# Changes to an antibody Fv modelled against Ribonuclease PH

Target, Ribonuclease PH: MKRTAVLRRLRRAARDAGVSYDVVELTNHTGVVVGGVRSTLGRHTEIDDVTVRKFFDQYATVLGKGWWR

Starting Fv (numbered sequentially along each chain, with H: marking heavy, L: light and no prefix the target): VH: QVQLQQPGAELVKPGASVKLSCKASGYTFTRYAMHWVKQRPGRGLEWIGRILPRNGVTAYNEKFKSKATLTVDKPSSTAYMALSSLTSADSAVYYCARNGTDGDKDYFYWGQGTTLTVSS VL: QAVVTQESALTTSPGETVTLTCRSSTGAVTESNYANWVQEKPDHLFTGLIGGTSDRTPGVPARFSGSLIGDKAALTITGGQTEDEAIYFCALAFNDLWVFGGGTKLTVL

In silico complex, binder last:
Amino acid sequence: MKRTAVLRRLRRAARDAGVSYDVVELTNHTGVVVGGVRSTLGRHTEIDDVTVRKFFDQYATVLGKGWWR
Amino acid sequence: QVQLQQPGAELVKPGASVKLSCKASGYTFTRYAMHWVKQRPGRGLEWIGRILPRNGVTAYNEKFKSKATLTVDKPSSTAYMALSSLTSADSAVYYCARNGTDGDKDYFYWGQGTTLTVSS
Amino acid sequence: QAVVTQESALTTSPGETVTLTCRSSTGAVTESNYANWVQEKPDHLFTGLIGGTSDRTPGVPARFSGSLIGDKAALTITGGQTEDEAIYFCALAFNDLWVFGGGTKLTVL
């Protein structure tokens, strides 16, 4: 999945849920905070599906389990 | 068109519980957060909490965690707020409001509010 | 807990431009706070005006606009009218929580 599509999908879910969405570019990663929950995403243009699903699952406390399905 | 239908008034006795309803129509109920807001004259607006109807995930203002419980009934597209152990301080107008985006726009749709009177 | 601060009252005249502000105790207001503006008129007439900082609710007159100015969210009424006399609240998101400001009473003389 394209990195930009991953971030866009997460941002839309955050807006629909009424939770904040913040991006901080780090040296080698993108830091993403959704509703106070922090995680990082690599800067590769394409991200494999397993990594995408694990990344999305880290926001389950604010967006719910399986929000991305 | 988006509509949030709330009963106009509720009259209850101190110590009782009440369950306020907000029936949604005109959109996909499960896509957007539903918020609840309290209004008392001279005290402004207080955000109570929100619920994600798809999965039931909630967030609450700490002041209301022991007072309010948010639920949904997906088949009827209805959000509920239960208020417990009612006192005169709970007398207020209570609004439901839909959050979320339609396309690239982000704004709230508001119900007309329910006036709750807690009186002996 | 974040505190959201608004002017207590402002006075304007018909045809004038007035700007209401919304300040956060935690720092600068950004797009991530999803600044919302609502109007309250007598008899609990409650109207959503602006969401997501600048997105006007359908049916709201074009004289209402939302923006970020410096560290604050702002509601600008361009060419204010007598019917714009009301109380205006802002609300900001902080993580998964929302906080209302105290409201600004706008008087139009």

All structures were computed, and every statement about binding is a prediction drawn from a modelled interface, not a measurement.

## 1. H:K105S

The first candidate replaced H:Lys105, a CDR-H3 residue that only grazed target Arg15, with serine. It ranked far worse than the starting design, which remained the template. No reliable binding arrangement emerged, and so marginal an original contact did not explain the size of the drop.

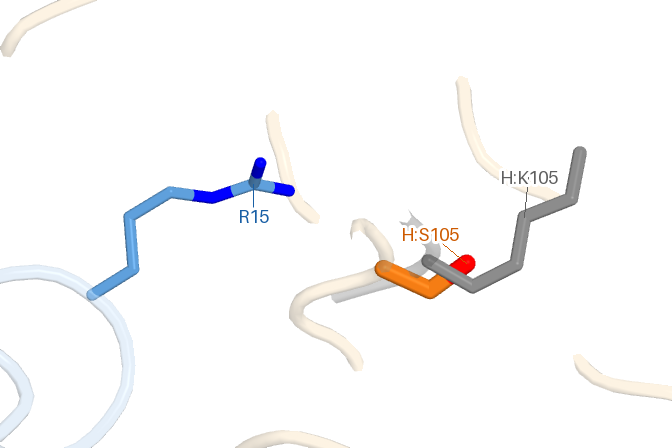
H:K105S overlaid on the template's pose near Arg15, with the old side chain gray, the new one orange and the target blue. Only one of the repeated predictions is pictured each time, with dashes for its possible hydrogen bonds; the discussion ignores those that don't recur across predictions.

## 2. H:K105S/L:Y34M

The same serine change was paired with methionine in CDR-L1, where L:Tyr34 had rested against Arg15, Val19 and Ser20 and hydrogen-bonded to the Val19 backbone. Predicted binding was stronger, and this candidate became the template.

L:Met34 lay against Arg15, Gly18, Val19 and Ser20, while H:Ser105 made no lasting contact. The tyrosine's hydrogen bond was gone, as was one from L:Ser32 to the Tyr21 backbone. Since H:K105S alone had fared badly, the gain pointed to methionine, whose flexible side chain may have fitted this surface better than a rigid ring.

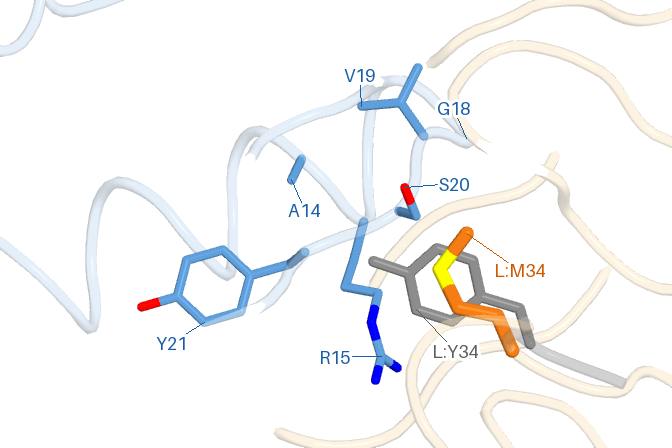
L:Y34M with Arg15, Gly18, Val19, Ser20 and Tyr21.

## 3. H:L52I/L:N95G

H:Leu52 in CDR-H2 had touched Ala17 and Leu63, while L:Asn95 in CDR-L3 had shared a backbone hydrogen bond with Ser20 and lain against Gly35 and Gly36. Changing them to isoleucine and glycine was predicted to weaken binding, and the template was kept.

H:Ile52 retained the same partners, and H:Val57 gained packing with Val62. L:Gly95 still bonded to Ser20 but no longer reached Gly35 or Gly36. Either that loss or isoleucine's different branching could have been responsible.

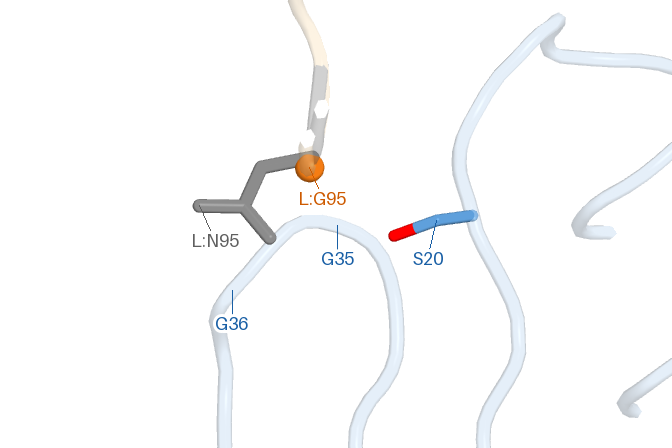
L:N95G with Ser20, Gly35 and Gly36.

## 4. H:R50Y/L:W98G

This candidate altered H:Arg50, which had hydrogen-bonded to the Ala17 backbone, and L:Trp98, which had covered Gly18 and bonded to its backbone. It was expected to be a much weaker binder and was set aside. The complex could not be modelled with confidence, plausibly because the changes together removed the grip on adjacent target backbone groups.

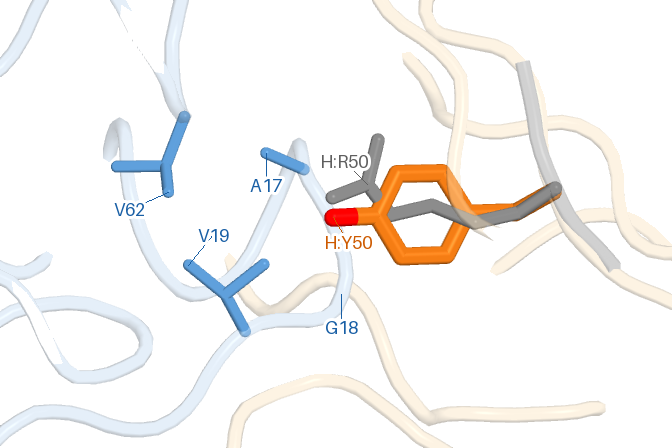
H:R50Y overlaid on the template's pose near Ala17, Gly18, Val19 and Val62.

## 5. H:A33G

H:Ala33 in CDR-H1, here trimmed to glycine, had touched Ala17 and formed a backbone-to-backbone hydrogen bond with Asp16. Predicted binding was essentially unchanged, and the template stayed as it was. H:Gly33 kept the hydrogen bond but lost the Ala17 contact, suggesting that the methyl group contributed little.

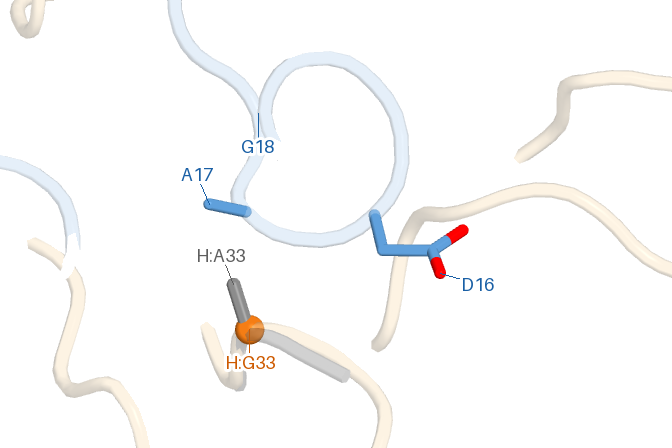
H:A33G with Asp16, Ala17 and Gly18.

## 6. H:R31Q

Glutamine replaced H:Arg31 in CDR-H1, which had formed a salt bridge with Asp16 while sitting near the similarly charged Arg12. The candidate ranked far worse and was dropped. Its placement on the target was uncertain, but the salt bridge had probably been worth more than any relief from repulsion by Arg12.

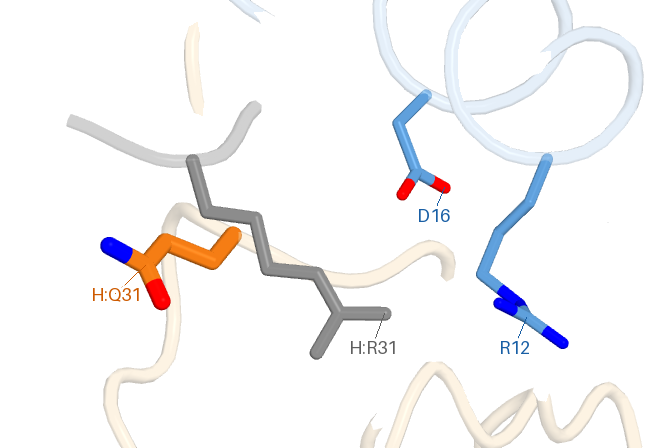
H:R31Q with Arg12 and Asp16.

## 7. L:M34F

L:Met34, which had contacted Arg15, Gly18, Val19 and Ser20, was changed to phenylalanine. This was predicted to weaken binding greatly, so methionine stayed. No dependable contacts could be assigned. Phenylalanine offered neither methionine's flexibility nor tyrosine's hydrogen-bonding hydroxyl, which may have left it poorly suited to this site.

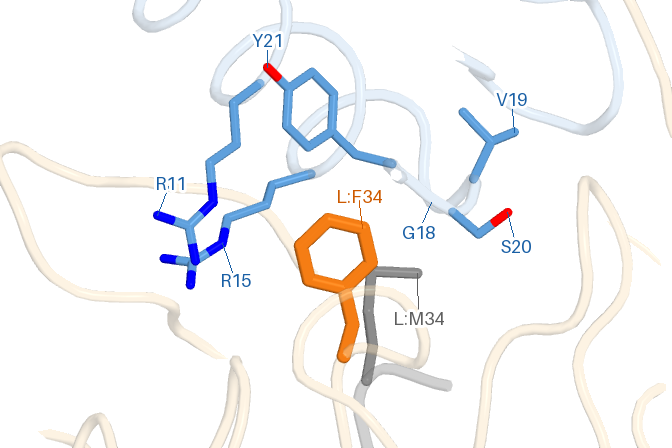
L:M34F with Arg15, Gly18, Val19 and Ser20.

## 8. H:R50S/H:L52W/H:R54Y/L:N95D

In CDR-H2, H:Arg50 had bonded to the Ala17 backbone, H:Leu52 had touched Ala17 and Leu63, and H:Arg54 had leaned on Trp67. L:Asn95 had engaged Ser20, Gly35 and Gly36. With all four replaced, predicted binding was far weaker, and none of the changes was kept.

The model gave no trustworthy complex. A lost hydrogen bond, crowding by tryptophan and the shift toward negative charge were all possible causes that could not be separated.

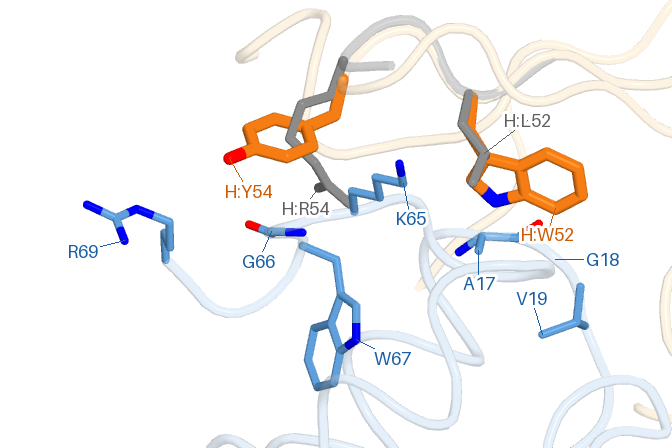
H:L52W/H:R54Y overlaid on the template's pose near Ala17, Gly66 and Trp67.

## 9. H:G100F/H:T101E

Phenylalanine and glutamate were introduced into CDR-H3. H:Gly100 had brushed Arg15 and Asp16, and H:Thr101 had lain against Arg15 while hydrogen-bonding to Asp16 through both backbone and side chain. The candidate ranked far worse, leaving the template in place.

No convincing arrangement was found. Glutamate would have brought a negative charge beside Asp16, and the ring may not have fitted where glycine had been.

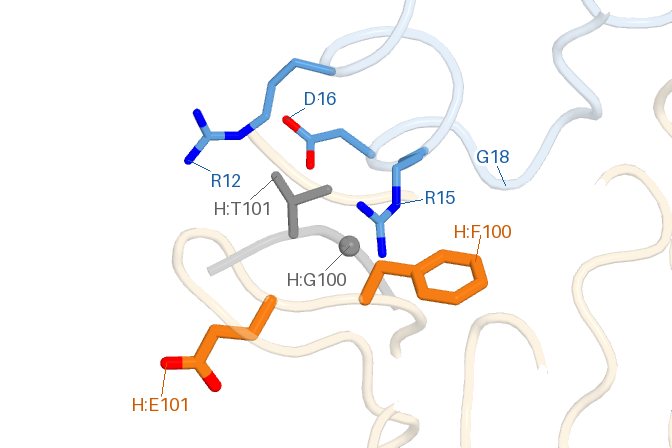
H:G100F/H:T101E with Arg12, Arg15, Asp16 and Gly18.

## 10. H:L52I/H:G103W/L:G52Q/L:N95D

These changes involved H:Leu52, next to Ala17 and Leu63, and L:Asn95, next to Ser20, Gly35 and Gly36. They also enlarged H:Gly103 in CDR-H3 and L:Gly52 in CDR-L2, which had lightly touched Arg12 and Arg15, respectively. A much weaker binder was expected, and the candidate was discarded.

Its contacts could not be established. Replacing the glycines may have crowded the target helix or reshaped the loops, although no single change could be blamed.

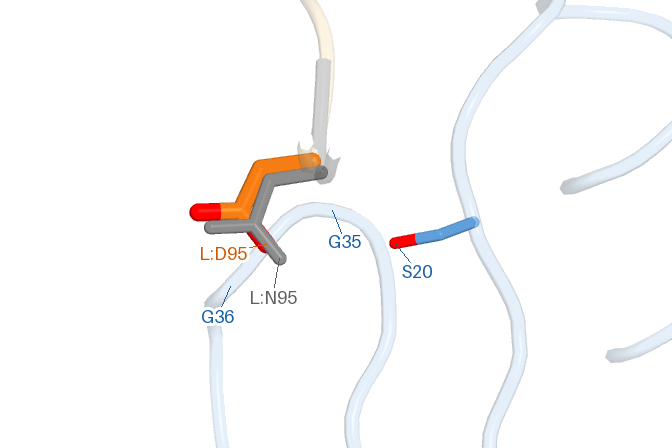
L:N95D with Ser20, Gly35 and Gly36.

## 11. H:G100N/H:G103L

Asparagine replaced H:Gly100, which had skimmed Arg15 and Asp16, and leucine replaced H:Gly103, which had just reached Arg12. Predicted binding fell sharply, and the template was retained. The Fv could not be placed reliably. These faint contacts explained little, but CDR-H3 may have needed glycine's small size or backbone freedom at one or both positions.

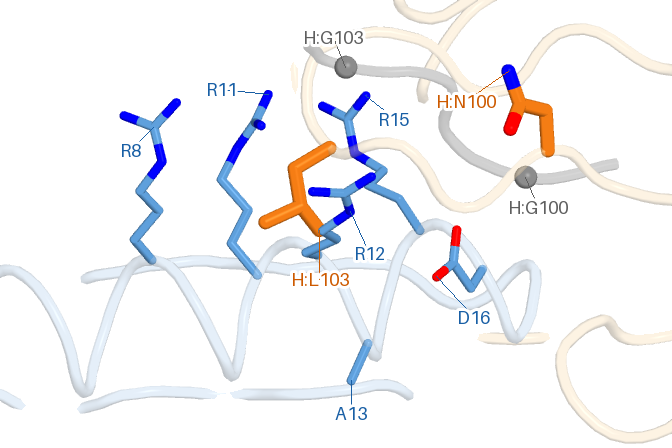
H:G100N/H:G103L overlaid on the template's pose near Arg12, Arg15 and Asp16.

## 12. H:G103E/L:D96F

H:Gly103, at the edge of Arg12, became glutamate, and L:Asp96 in CDR-L3, which had rested on Val19, became phenylalanine. The pair ranked far worse and was not carried forward.

Glutamate might in principle have paired with arginine, and phenylalanine with valine, but no credible complex supported either idea. Disturbance of CDR-H3 or excess bulk in CDR-L3 could have outweighed such matches.

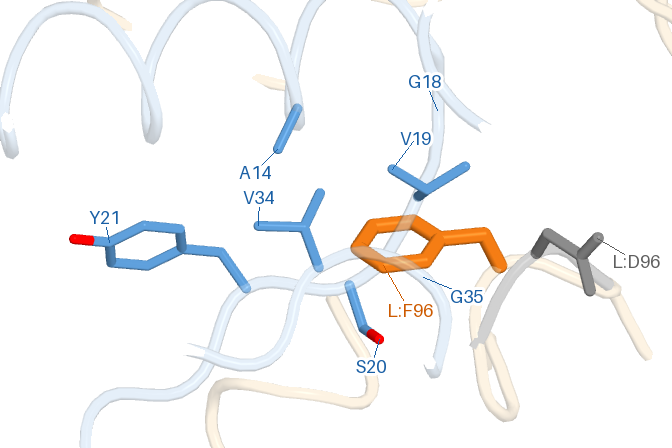
L:D96F overlaid on the template's pose near Val19, Ser20, Val34 and Gly35.

## 13. H:A33H/H:L52F/H:G103Q/L:N95H

Larger residues replaced H:Ala33 (beside Asp16 and Ala17), H:Leu52 (against Ala17 and Leu63), H:Gly103 (just reaching Arg12) and L:Asn95 (against Ser20, Gly35 and Gly36). Together they were predicted to weaken binding severely, so the template stood. The binding geometry was unresolved. Crowding was a reasonable inference, though its source could not be located.

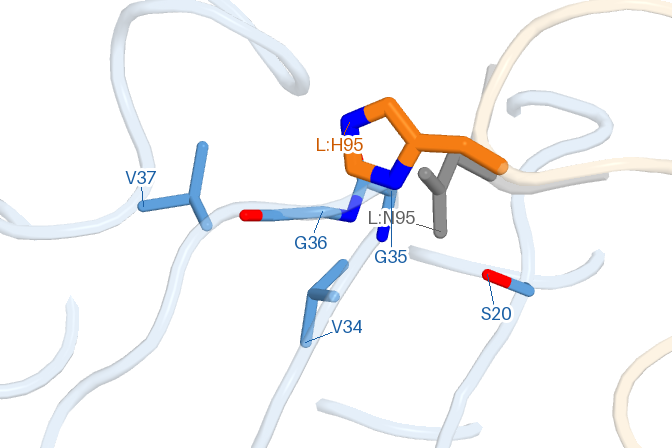
L:N95H overlaid on the template's pose near Ser20, Gly35 and Gly36.

## 14. H:L52D

Aspartate alone was substituted for H:Leu52, which had nestled against Ala17 and Leu63. The candidate was expected to be a far weaker binder, and leucine was kept. Although the new contacts were uncertain, the likely cost was placing a charge against nonpolar side chains that could not compensate for its lost hydration.

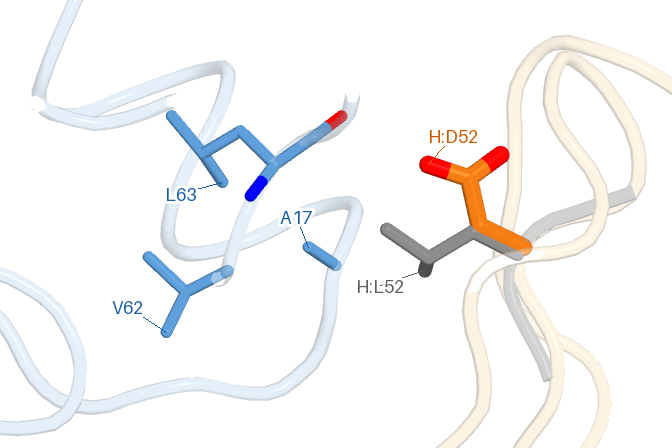
H:L52D overlaid on the template's pose near Ala17, Val62 and Leu63.

## 15. H:R54Q

H:Arg54, which had lain against Trp67, was changed to glutamine. The change was predicted to strengthen binding and entered the template.

H:Gln54 made only glancing contact with Gly66, so the contacts did not account for the gain. One possibility was that removing a positive charge suited a target loop carrying Lys65 and Arg69.

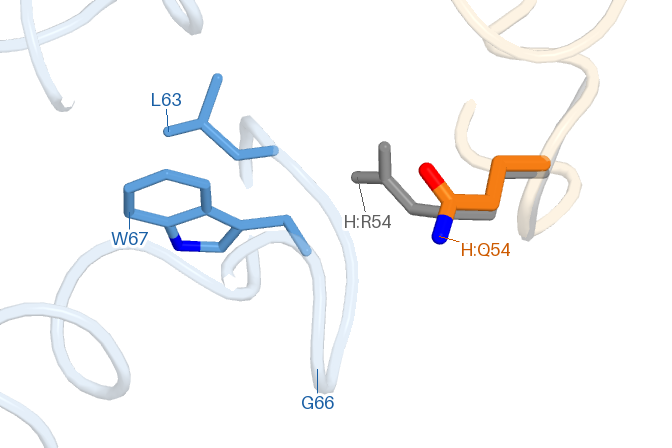
H:R54Q with Leu63, Gly66 and Trp67.

## 16. H:A33G/H:V57T/H:D106Y/L:D96N

Before these changes, H:Ala33 had engaged Asp16 and Ala17, and H:Val57 in CDR-H2 had skirted Ala60, Thr61, Val62 and Gly64. H:Asp106 in CDR-H3 had formed a salt bridge with Arg15, and L:Asp96 had touched Val19. The candidate ranked better, and all four changes joined the template.

H:Gly33 kept the backbone bond to Asp16, H:Thr57 settled against Gly64, and L:Asn96 reached Val62 as well as Val19. H:Tyr106 lay along Arg15 and hydrogen-bonded to its backbone, while H:Gln54 gained a bond to the Trp67 backbone. The added packing and hydrogen bonds apparently outweighed the lost salt bridge. H:A33G had been neutral alone, but the credit could not be assigned to any one change.

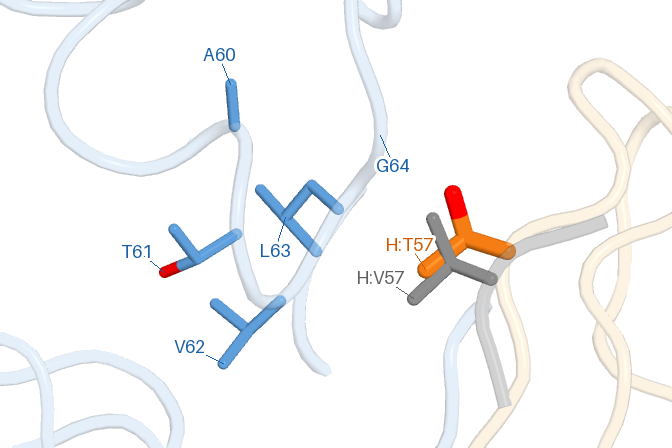
H:V57T with Ala60, Thr61, Val62, Leu63 and Gly64.

## 17. H:T57N/H:Y106D

Asparagine replaced H:Thr57, which had rested on Gly64, and aspartate returned in place of H:Tyr106, which had held Arg15 through packing and a bond to its backbone. Predicted binding was weaker, and neither change was adopted.

H:Asn57 bonded to the Thr61 backbone and touched Leu63 and Gly64. However, H:Asp106 scarcely reached Arg15 and did not restore the salt bridge, and L:Met34 also lost its Arg15 contact. Looser packing around Arg15 seemed the likelier cause, although the changes were not tested separately.

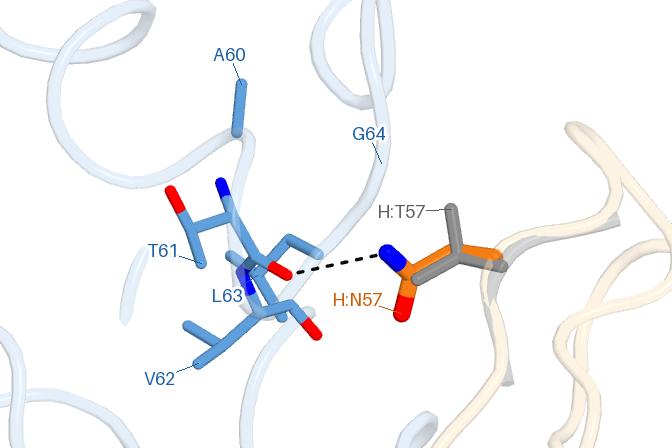
H:T57N with Thr61, Leu63 and Gly64.

## Final design and the target's preferences

The best design was candidate 16: VH: QVQLQQPGAELVKPGASVKLSCKASGYTFTRYGMHWVKQRPGRGLEWIGRILPQNGTTAYNEKFKSKATLTVDKPSSTAYMALSSLTSADSAVYYCARNGTDGDSYYFYWGQGTTLTVSS VL: QAVVTQESALTTSPGETVTLTCRSSTGAVTESNMANWVQEKPDHLFTGLIGGTSDRTPGVPARFSGSLIGDKAALTITGGQTEDEAIYFCALAFNNLWVFGGGTKLTVL

It carried H:A33G/H:R54Q/H:V57T/H:K105S/H:D106Y/L:Y34M/L:D96N, ranked far better than the starting Fv and had a confidently predicted interface.

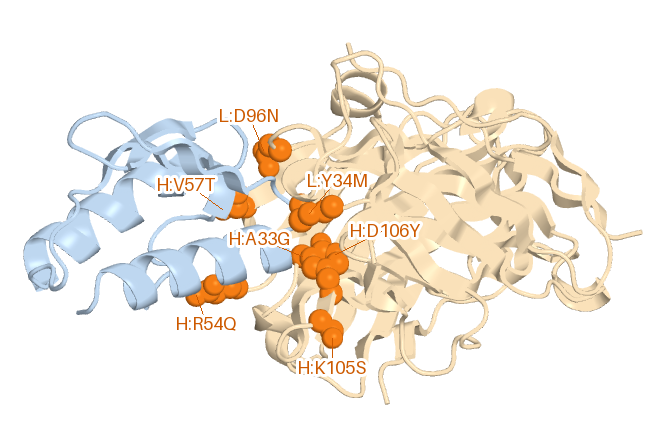
The final complex, with the target pale blue, the binder pale orange and side chains differing from the start as orange spheres.

The predictions favored a binder that enclosed the helix end at Arg15 to Ala17 and the loop beyond it. Asp16 was best met by a positive charge at H:Arg31, a small hydroxyl side chain at H:Thr101, the ring of H:Tyr32 and the backbone of H:Gly33, where alanine also served. Arg15 was held by uncharged packing from flexible L:Met34 and aromatic H:Tyr106. Hydrogen bonds from H:Arg50, L:Trp98 and the L:Asn95 backbone secured the target backbone at Ala17, Gly18 and Ser20.

At the second patch, from Val62 to Trp67, the predictions favored nonpolar H:Leu52 against Leu63, with neutral polar residues around the patch: H:Gln54, H:Asn55, H:Thr57 and L:Asn96.

They disfavored aspartate in place of H:Leu52, phenylalanine in place of L:Met34 and loss of the H:Arg31 salt bridge. Every candidate that enlarged H:Gly100 or H:Gly103, or replaced H:Arg50, L:Asn95 or L:Trp98, also ranked worse. Those changes always came with others, so keeping these residues was the cautious reading of the predictions rather than an established requirement.